Mutations in a nanobody directed at an HTH luxR-type domain-containing protein

The target is an HTH luxR-type domain-containing protein from Chloroflexota, possibly a single domain of it: MRKNSLLPNSFSEREQEVFQLLLQGLSNKEIASTLGICQKTVEKHLANIYIKIGASSRAEAIVWYLEKGRDFPT

The starting nanobody, numbered sequentially and not by an antibody scheme, is: QVQLVESGGGLVQAGGSLKVSCAASGRTFSISAFAWFRQAPGKEREFVSGIVRSGDTYYADSVKGRFTISRDNTKNTVSLQMDSLKPEDTAVYYCAAVAPNPGGSSSNLFIFYWGQGTQVTVSS

Here is the predicted structure of the unmutated complex.
Amino acid sequence: MRKNSLLPNSFSEREQEVFQLLLQGLSNKEIASTLGICQKTVEKHLANIYIKIGASSRAEAIVWYLEKGRDFPT
Amino acid sequence: QVQLVESGGGLVQAGGSLKVSCAASGRTFSISAFAWFRQAPGKEREFVSGIVRSGDTYYADSVKGRFTISRDNTKNTVSLQMDSLKPEDTAVYYCAAVAPNPGGSSSNLFIFYWGQGTQVTVSS
Repeated sequence: MRKNSLLPNSFSEREQEVFQLLLQGLSNKEIASTLGICQKTVEKHLANIYIKIGASSRAEAIVWYLEKGRDFPT
Repeated sequence: QVQLVESGGGLVQAGGSLKVSCAASGRTFSISAFAWFRQAPGKEREFVSGIVRSGDTYYADSVKGRFTISRDNTKNTVSLQMDSLKPEDTAVYYCAAVAPNPGGSSSNLFIFYWGQGTQVTVSS
């Protein structure tokens, strides 16, 4: 049916990297340090991610992804 | 590879409490989050609660205030304390672990690993 752990097809490569770290619970500062970019750039990526998935906060984005697991048996 | 084993399910009366646990083994250092799901007869599996590596916790609206997720970092064990149980909480409860996909596929950033489930039955 659906592939395990799919993301929307509109995420850029950088947005995907940011989202992986977001799911671990890293702060914007920690994400920026890990990827070697500034916090403002992380904020821009997160804003784009939230628009794409219909979230209004980091908590909503994390729950959105965790809830997708219900569609991936085994 | 990650293996998950749930335990602690059983029969309990409405208003009662029960704790289910999930022990993770294998390549556990890469796990980004743990979550609990449940599936009642004739219904789709639904998200119940999650805990991310940083320790932040998340809950479905239907269980907020009644359920508490926790993690024992030394044992790679995740628990769900379920209080004020209702008959509609009756379900098979599944533990899930979410880990980065080591292949780096852009369409498949995470892998969900699943336990075999533990039955929770709440009688009226």

All structures and binding effects described here are predicted by computation and have not been measured.

Round 1 mutates the binder from N to I at position 108, a CDR3 residue that only grazes target L6. Should the binder carry this mutation, its predicted affinity holds about steady. I108 merely brushes target S5, so the hydrophobic side chain probably finds little to bury against. The starting design remains the template, the best design so far.

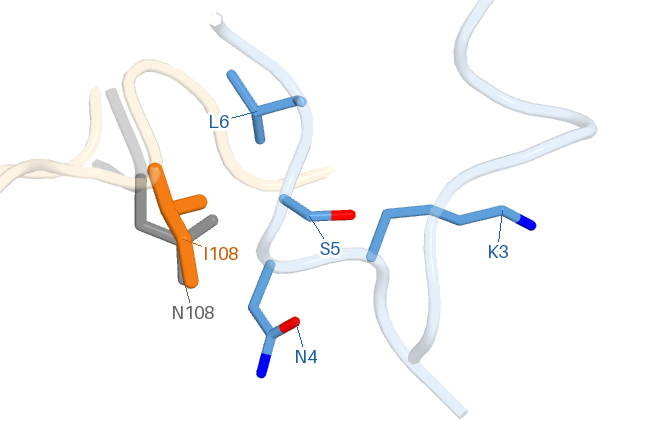
N to I at position 108 near target S5 and L6, with the old side chain gray, the new one orange and target residues blue. In every panel, a dashed line is a polar contact in that particular model; the text counts only contacts that most of the models share.

Round 2 changes Y to F at position 58 in CDR2, where the ring rests against target A59, I62 and V63. For this variant, the predicted affinity improves. F58 keeps the same partners, and binder F112 gains contact with target L66. The nonpolar patch plausibly needs the ring but has no use for the hydroxyl. F58 enters the template.

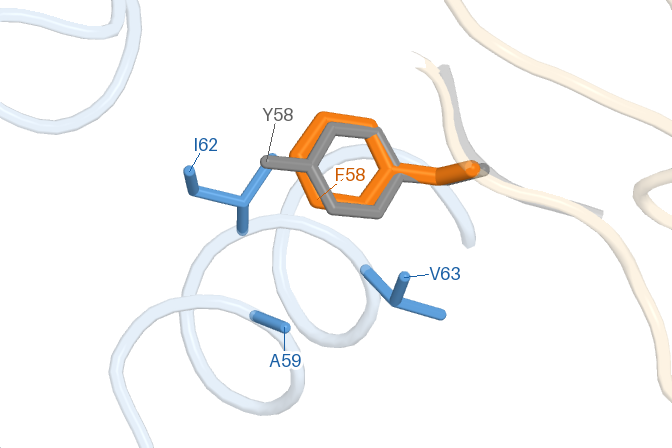
Y to F at position 58 beside target A59, I62 and V63.

Round 3 changes I to V at position 111, a CDR3 residue with no lasting target contact. If this mutation is applied, modelled binding stays essentially flat. V111 is also clear of the target, which likely makes the lost methyl group unimportant. The template is unchanged.

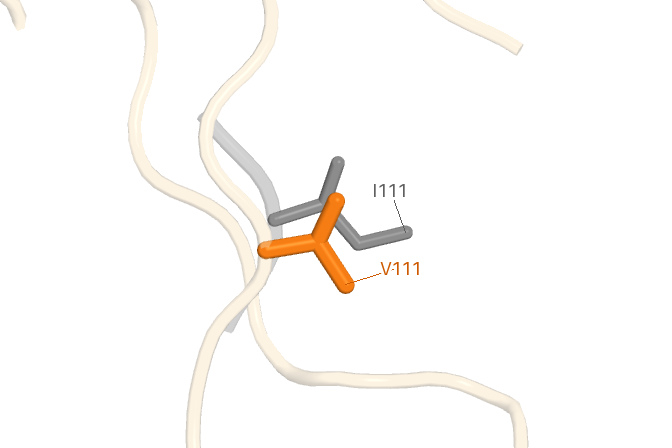
I to V at position 111, with no target residue close enough to draw.

Round 4 changes S to D at position 54 in CDR2. The serine lies against target G25, hydrogen bonds to its backbone, and makes a backbone-to-backbone hydrogen bond with target Q24. The mutation appears to impair predicted binding severely. D54 retains the Q24 bond but loses the one to G25. A larger, charged group may fit poorly so near the target backbone. S54 stays.

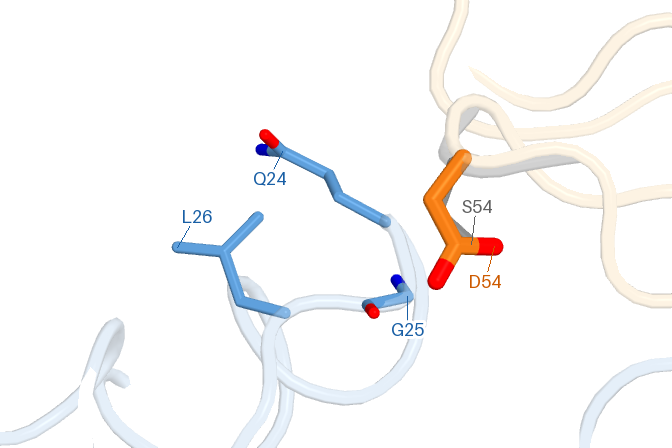
S to D at position 54 beside target Q24, G25 and L26.

Round 5 changes F to Y at position 110, a CDR3 ring in contact with target Q20, L23 and Y65. The computed effect is a sharp drop in affinity. Y110 keeps these neighbors and adds hydrogen bonds to the backbones of target S5 and Q20. The new bonds perhaps fail to repay the cost of stripping water from a hydroxyl in a site suited to a nonpolar ring. F110 is retained.

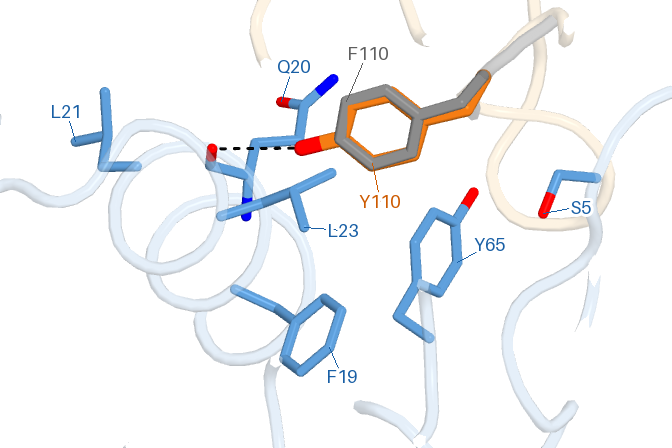
F to Y at position 110 among target S5, Q20, L23 and Y65.

Round 6 changes V to Y at position 52, where CDR2 meets target L23 and Q24. Against the target, this form is predicted to perform far worse than the template. No reliable bound arrangement emerges, so its contacts are unknown, but tyrosine may be too large for the space valine fills. The mutation is dropped.

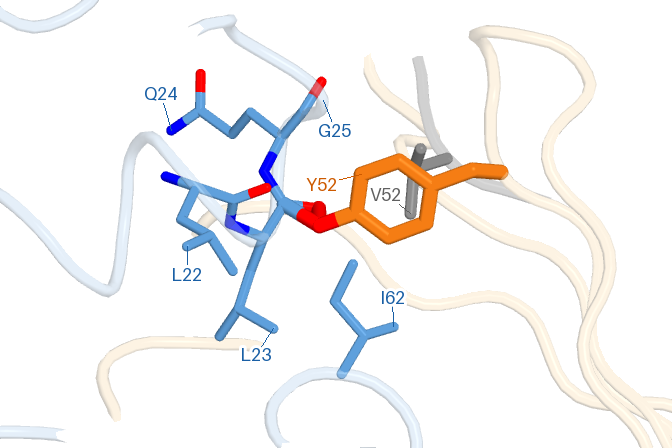
V to Y at position 52 near target L23, Q24 and I62.

Round 7 combines V to L at position 98 with N to D at position 108, both in CDR3. V98 only skims target L23, Y65 and L66, and N108 grazes target L6. With both mutations, the binder's affinity is expected to rise. L98 now sits firmly against the residues valine skimmed, while D108 lightly meets target N4, Y65 and F72. Binder L109 and F110 gain backbone hydrogen bonds to target Q20 and Y65, respectively. Leucine's longer reach is a plausible cause, though this round cannot separate the mutations. Both join the template.

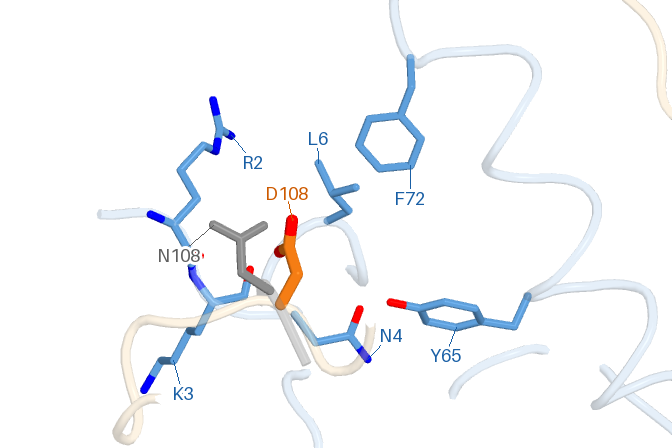
N to D at position 108 near target N4, L6, Y65 and F72.

Round 8 pairs S to H at position 32 in CDR1 with S to N at position 54. S32 sits at the fringe of target L23 and Q24, while S54 touches target G25 and bonds to the Q24 backbone. For this variant, the computed affinity declines steeply. H32 hydrogen bonds to target Q24 and N54 to the G25 backbone, but binder L98 loses target L23. Either larger side chain could be crowding this edge of the interface. Both serines stay.

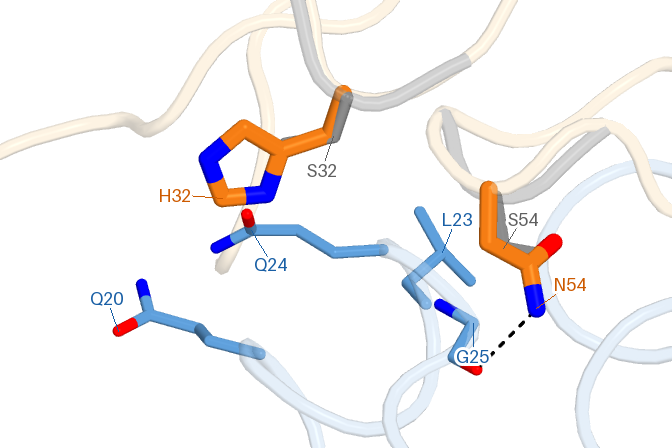
S to N at position 54 and S to H at position 32 around target L23, Q24 and G25.

Round 9 introduces L to Y at position 109 and F to N at position 112 in CDR3. L109 contacts target Q16, F19 and Q20, and F112 contacts target Y65, G69 and F72. If both are applied, predicted binding goes down greatly. The binder shifts, leaving Y109 against target N4 and N112 bonded to the backbones of target Y65 and L66. Lost hydrophobic contact is a likely cause, though neither mutation can be singled out. The template stands.

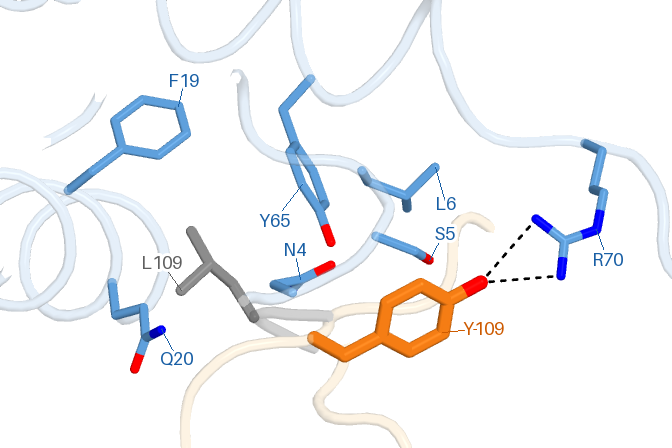
L to Y at position 109, with target N4, F19, Q20 and Y65.

Round 10 combines S to R at position 32 with L to Y at position 109. The serine lightly meets target L23 and Q24, and the leucine lies against target Q16, F19 and Q20. The pair appears to weaken modelled binding drastically. The variant has no dependable placement on the target. Arginine's bulk or tyrosine's hydroxyl could be responsible, and neither is adopted.

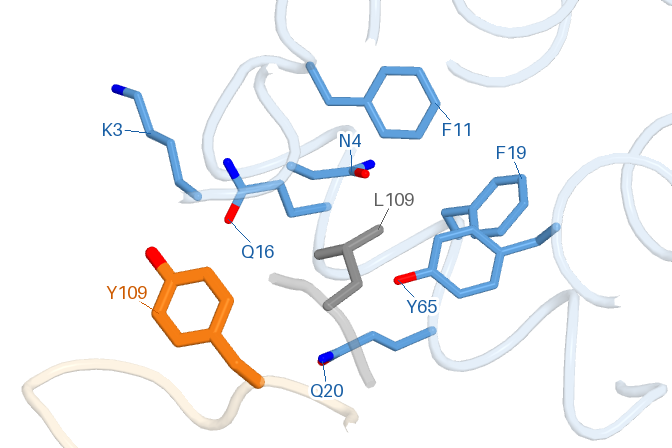
L to Y at position 109, overlaid on the template's pose near target Q16, F19 and Q20.

Round 11 changes G to P at position 103, a CDR3 residue without steady target contact. The predicted result is much lower affinity. P103 just reaches target E17 and Q20, while binder R53 loses its backbone bond to target Q24 and binder L98 loses target L66. Proline restricts the backbone and may deny the loop a shape that glycine allows. G103 is kept.

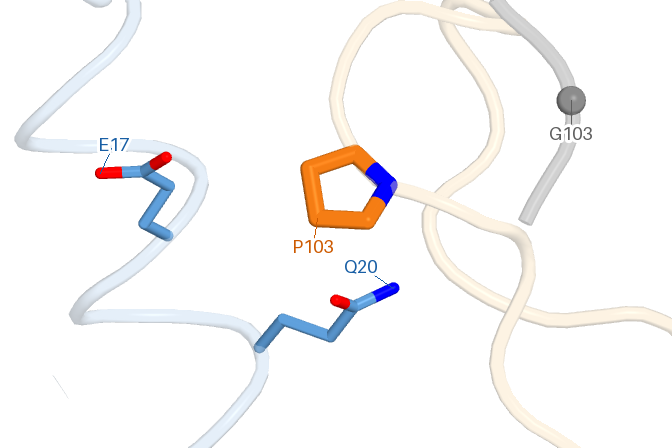
G to P at position 103 near target E17 and Q20, with the old binder overlaid on the new pose.

Round 12 pairs F to H at position 58 with S to E at position 107 in CDR3. F58 covers target A59, I62 and V63, whereas S107 only grazes target N4. This form is computed to bind far less well than the template. The binder moves, with H58 hydrogen bonding to target E60 and E107 brushing target S5. A polar ring may suit the hydrophobic patch poorly, although the glutamate could also contribute. Neither is carried forward.

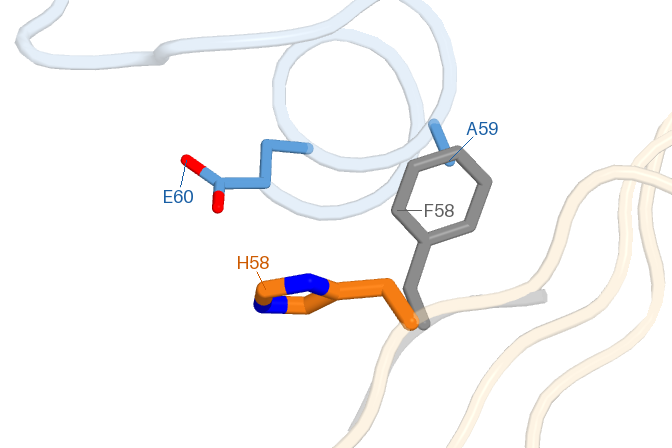
F to H at position 58 near target A59 and E60, with the old binder overlaid on the new pose.

Round 13 changes S to I at position 32, at the fringe of target L23 and Q24. Should the binder carry this mutation, its predicted affinity falls sharply. I32 presses against both residues, but binder L98 loses target L23 and binder R53 loses its backbone bond to target Q24. The branched side chain seems to gain contact at its neighbors' expense. S32 stays.

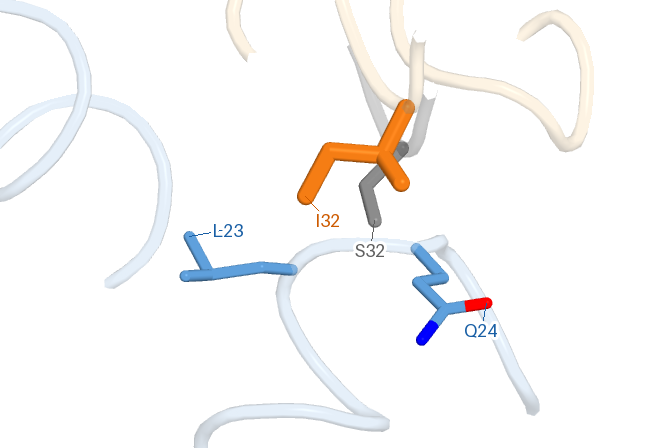
S to I at position 32 beside target L23 and Q24.

Round 14 changes S to A at position 32, again starting from slight contact with target L23 and Q24. For this variant, the modelled affinity holds roughly steady. A32 rests against target Q24. The backbone bond from binder R53 disappears here too, so its loss alone probably does not explain round 13. Small size seems to matter more than the hydroxyl. The template keeps serine.

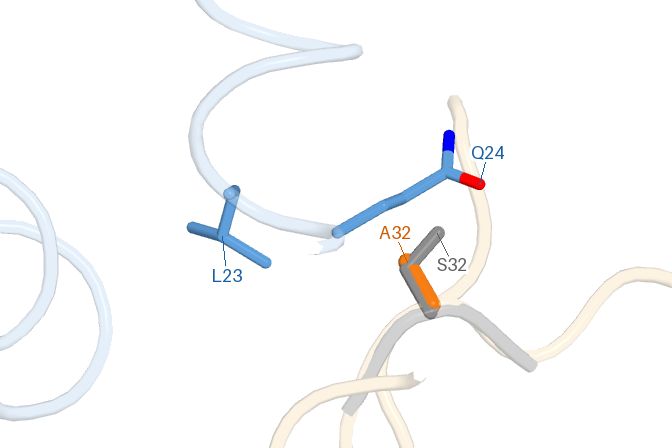
S to A at position 32 beside target L23 and Q24.

Round 15 combines S to D at position 54 with D to I at position 108. S54 adjoins target Q24 and G25, and D108 skims target N4, Y65 and F72. If both are applied, binding is expected to go down steeply. No trustworthy complex is obtained. D54 is the likelier cause, since it was damaging alone in round 4, while I108 was neutral in round 1. The template is unchanged.

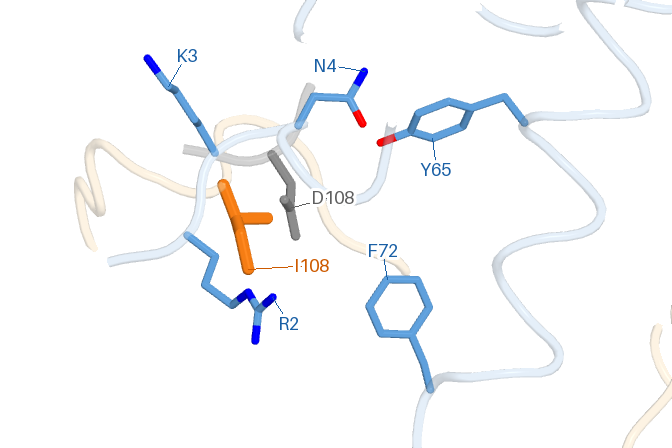
D to I at position 108, overlaid on the template's pose near target N4, Y65 and F72.

Round 16 introduces F to Y at position 58 and D to N at position 108, both reversions. F58 contacts target A59, I62 and V63, and D108 skims target N4, Y65 and F72. Together they appear to have little effect on predicted binding. Y58 covers the same patch, and N108 grazes target Y65. This variant differs from the start only by L98, which suggests that leucine supplies much of the gain and that the advantage of F58 depends on context. The template retains F58 and D108.

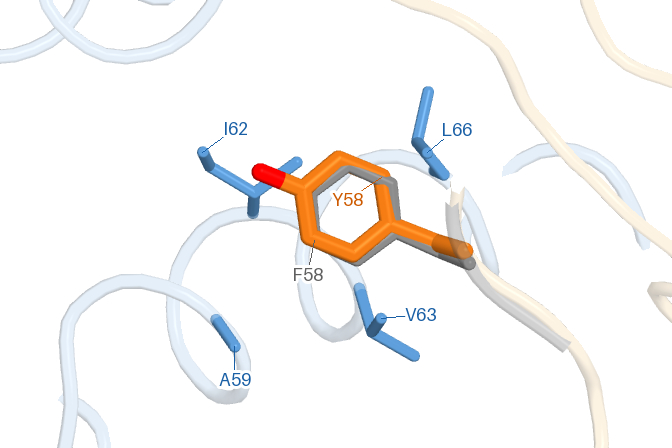
F to Y at position 58 beside target A59, I62, V63 and L66.

Round 17 changes A to V at position 99, a CDR3 residue with no persistent target contact. The computed effect is higher affinity. V99 also stays off the target, but the binder's framework contacts rearrange: F37 trades target R70 for E67, Q39 reaches target F72, and R45 moves its hydrogen bond from the backbone of target F72 to that of K68. Valine may brace the loop from within, though the contacts do not establish a cause. V99 enters the template.

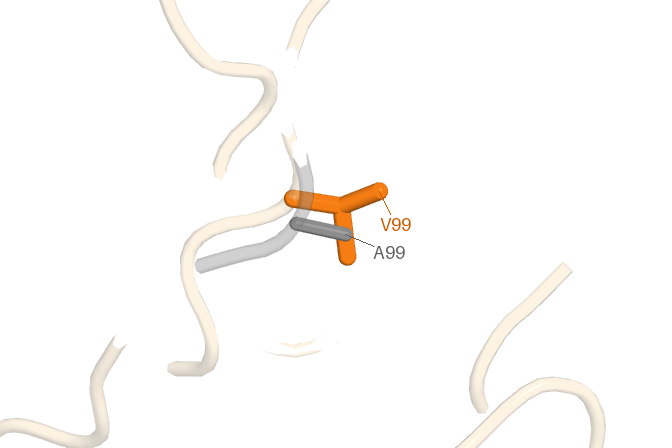
A to V at position 99, with no target residue close enough to draw.

Round 18 pairs S to D at position 107 with L to F at position 109. S107 touches target L7, and L109 lies among target F11, Q16, F19 and Y65. Against the target, this form is predicted to perform on a par with the template. D107 forms salt bridges with target K68 and R70, and F109 preserves leucine's contacts. Exposed salt bridges often yield little net energy, though the mutations might also offset each other. Neither is adopted.

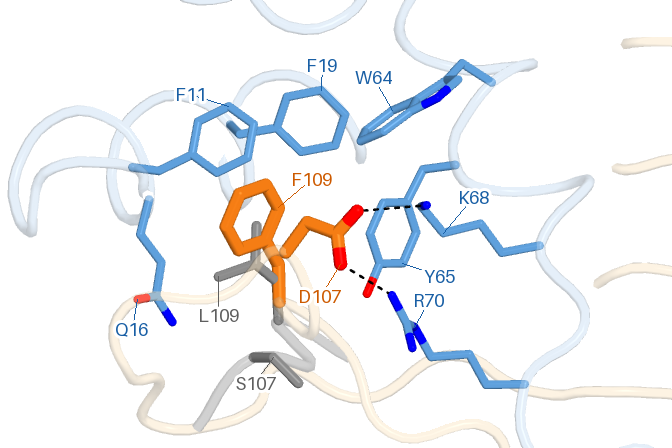
L to F at position 109 and S to D at position 107 among target F11, F19, Y65, K68 and R70.

Round 19 changes F to T at position 110, whose ring contacts target F19, Q20, L23 and Y65. Should the binder carry this mutation, its predicted affinity falls greatly. T110 keeps only target Y65, to which it hydrogen bonds, and the binder shifts, pulling its Q39 and R45 off target F72. Threonine is probably too small and polar to replace the ring. F110 stays.

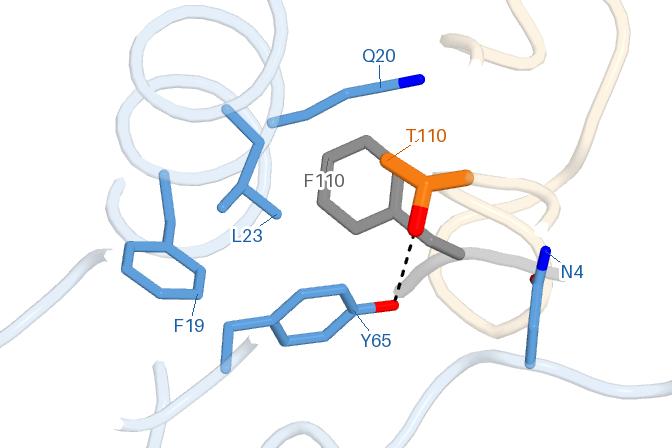
F to T at position 110 near target F19, Q20, L23 and Y65.

The best design is the round 17 template, which carries F58, L98, V99 and D108. It has a confidently modelled interface and is predicted to bind far better than the start. Its sequence is: QVQLVESGGGLVQAGGSLKVSCAASGRTFSISAFAWFRQAPGKEREFVSGIVRSGDTFYADSVKGRFTISRDNTKNTVSLQMDSLKPEDTAVYYCAALVPNPGGSSSDLFIFYWGQGTQVTVSS

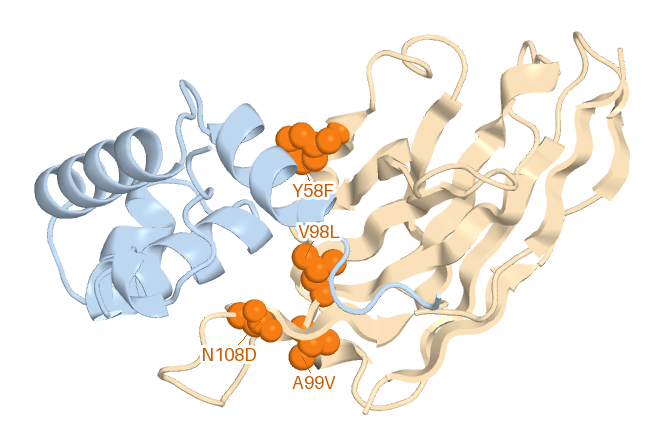
The final complex, with the target pale blue, the binder pale orange and side chains that differ from the start as orange spheres.

The predictions favor hydrophobic side chains along the target's helices. Binder position 110 needs phenylalanine against target F19, L23 and Y65, and position 98 favors leucine reaching target L23, Y65 and L66. Position 109 suits leucine and tolerates phenylalanine, at least alongside D107. Position 58 suits phenylalanine or tyrosine over target A59, I62 and V63. Binder F112 and the framework residues F37, F47, R45 and W114 cover the target's C-terminal stretch, although none was mutated alone.

Around target L23, Q24 and G25, the predictions favor compact binder residues: serine or alanine at 32, valine at 52 and serine at 54. Within CDR3, they favor valine at 99 and glycine at 103. Position 108 seems permissive, although D108 forms a salt bridge with target R70 in the final model. The changes to avoid are added bulk near target Q24, proline at binder position 103, and polar groups in place of hydrophobic contacts, even when they bring new hydrogen bonds.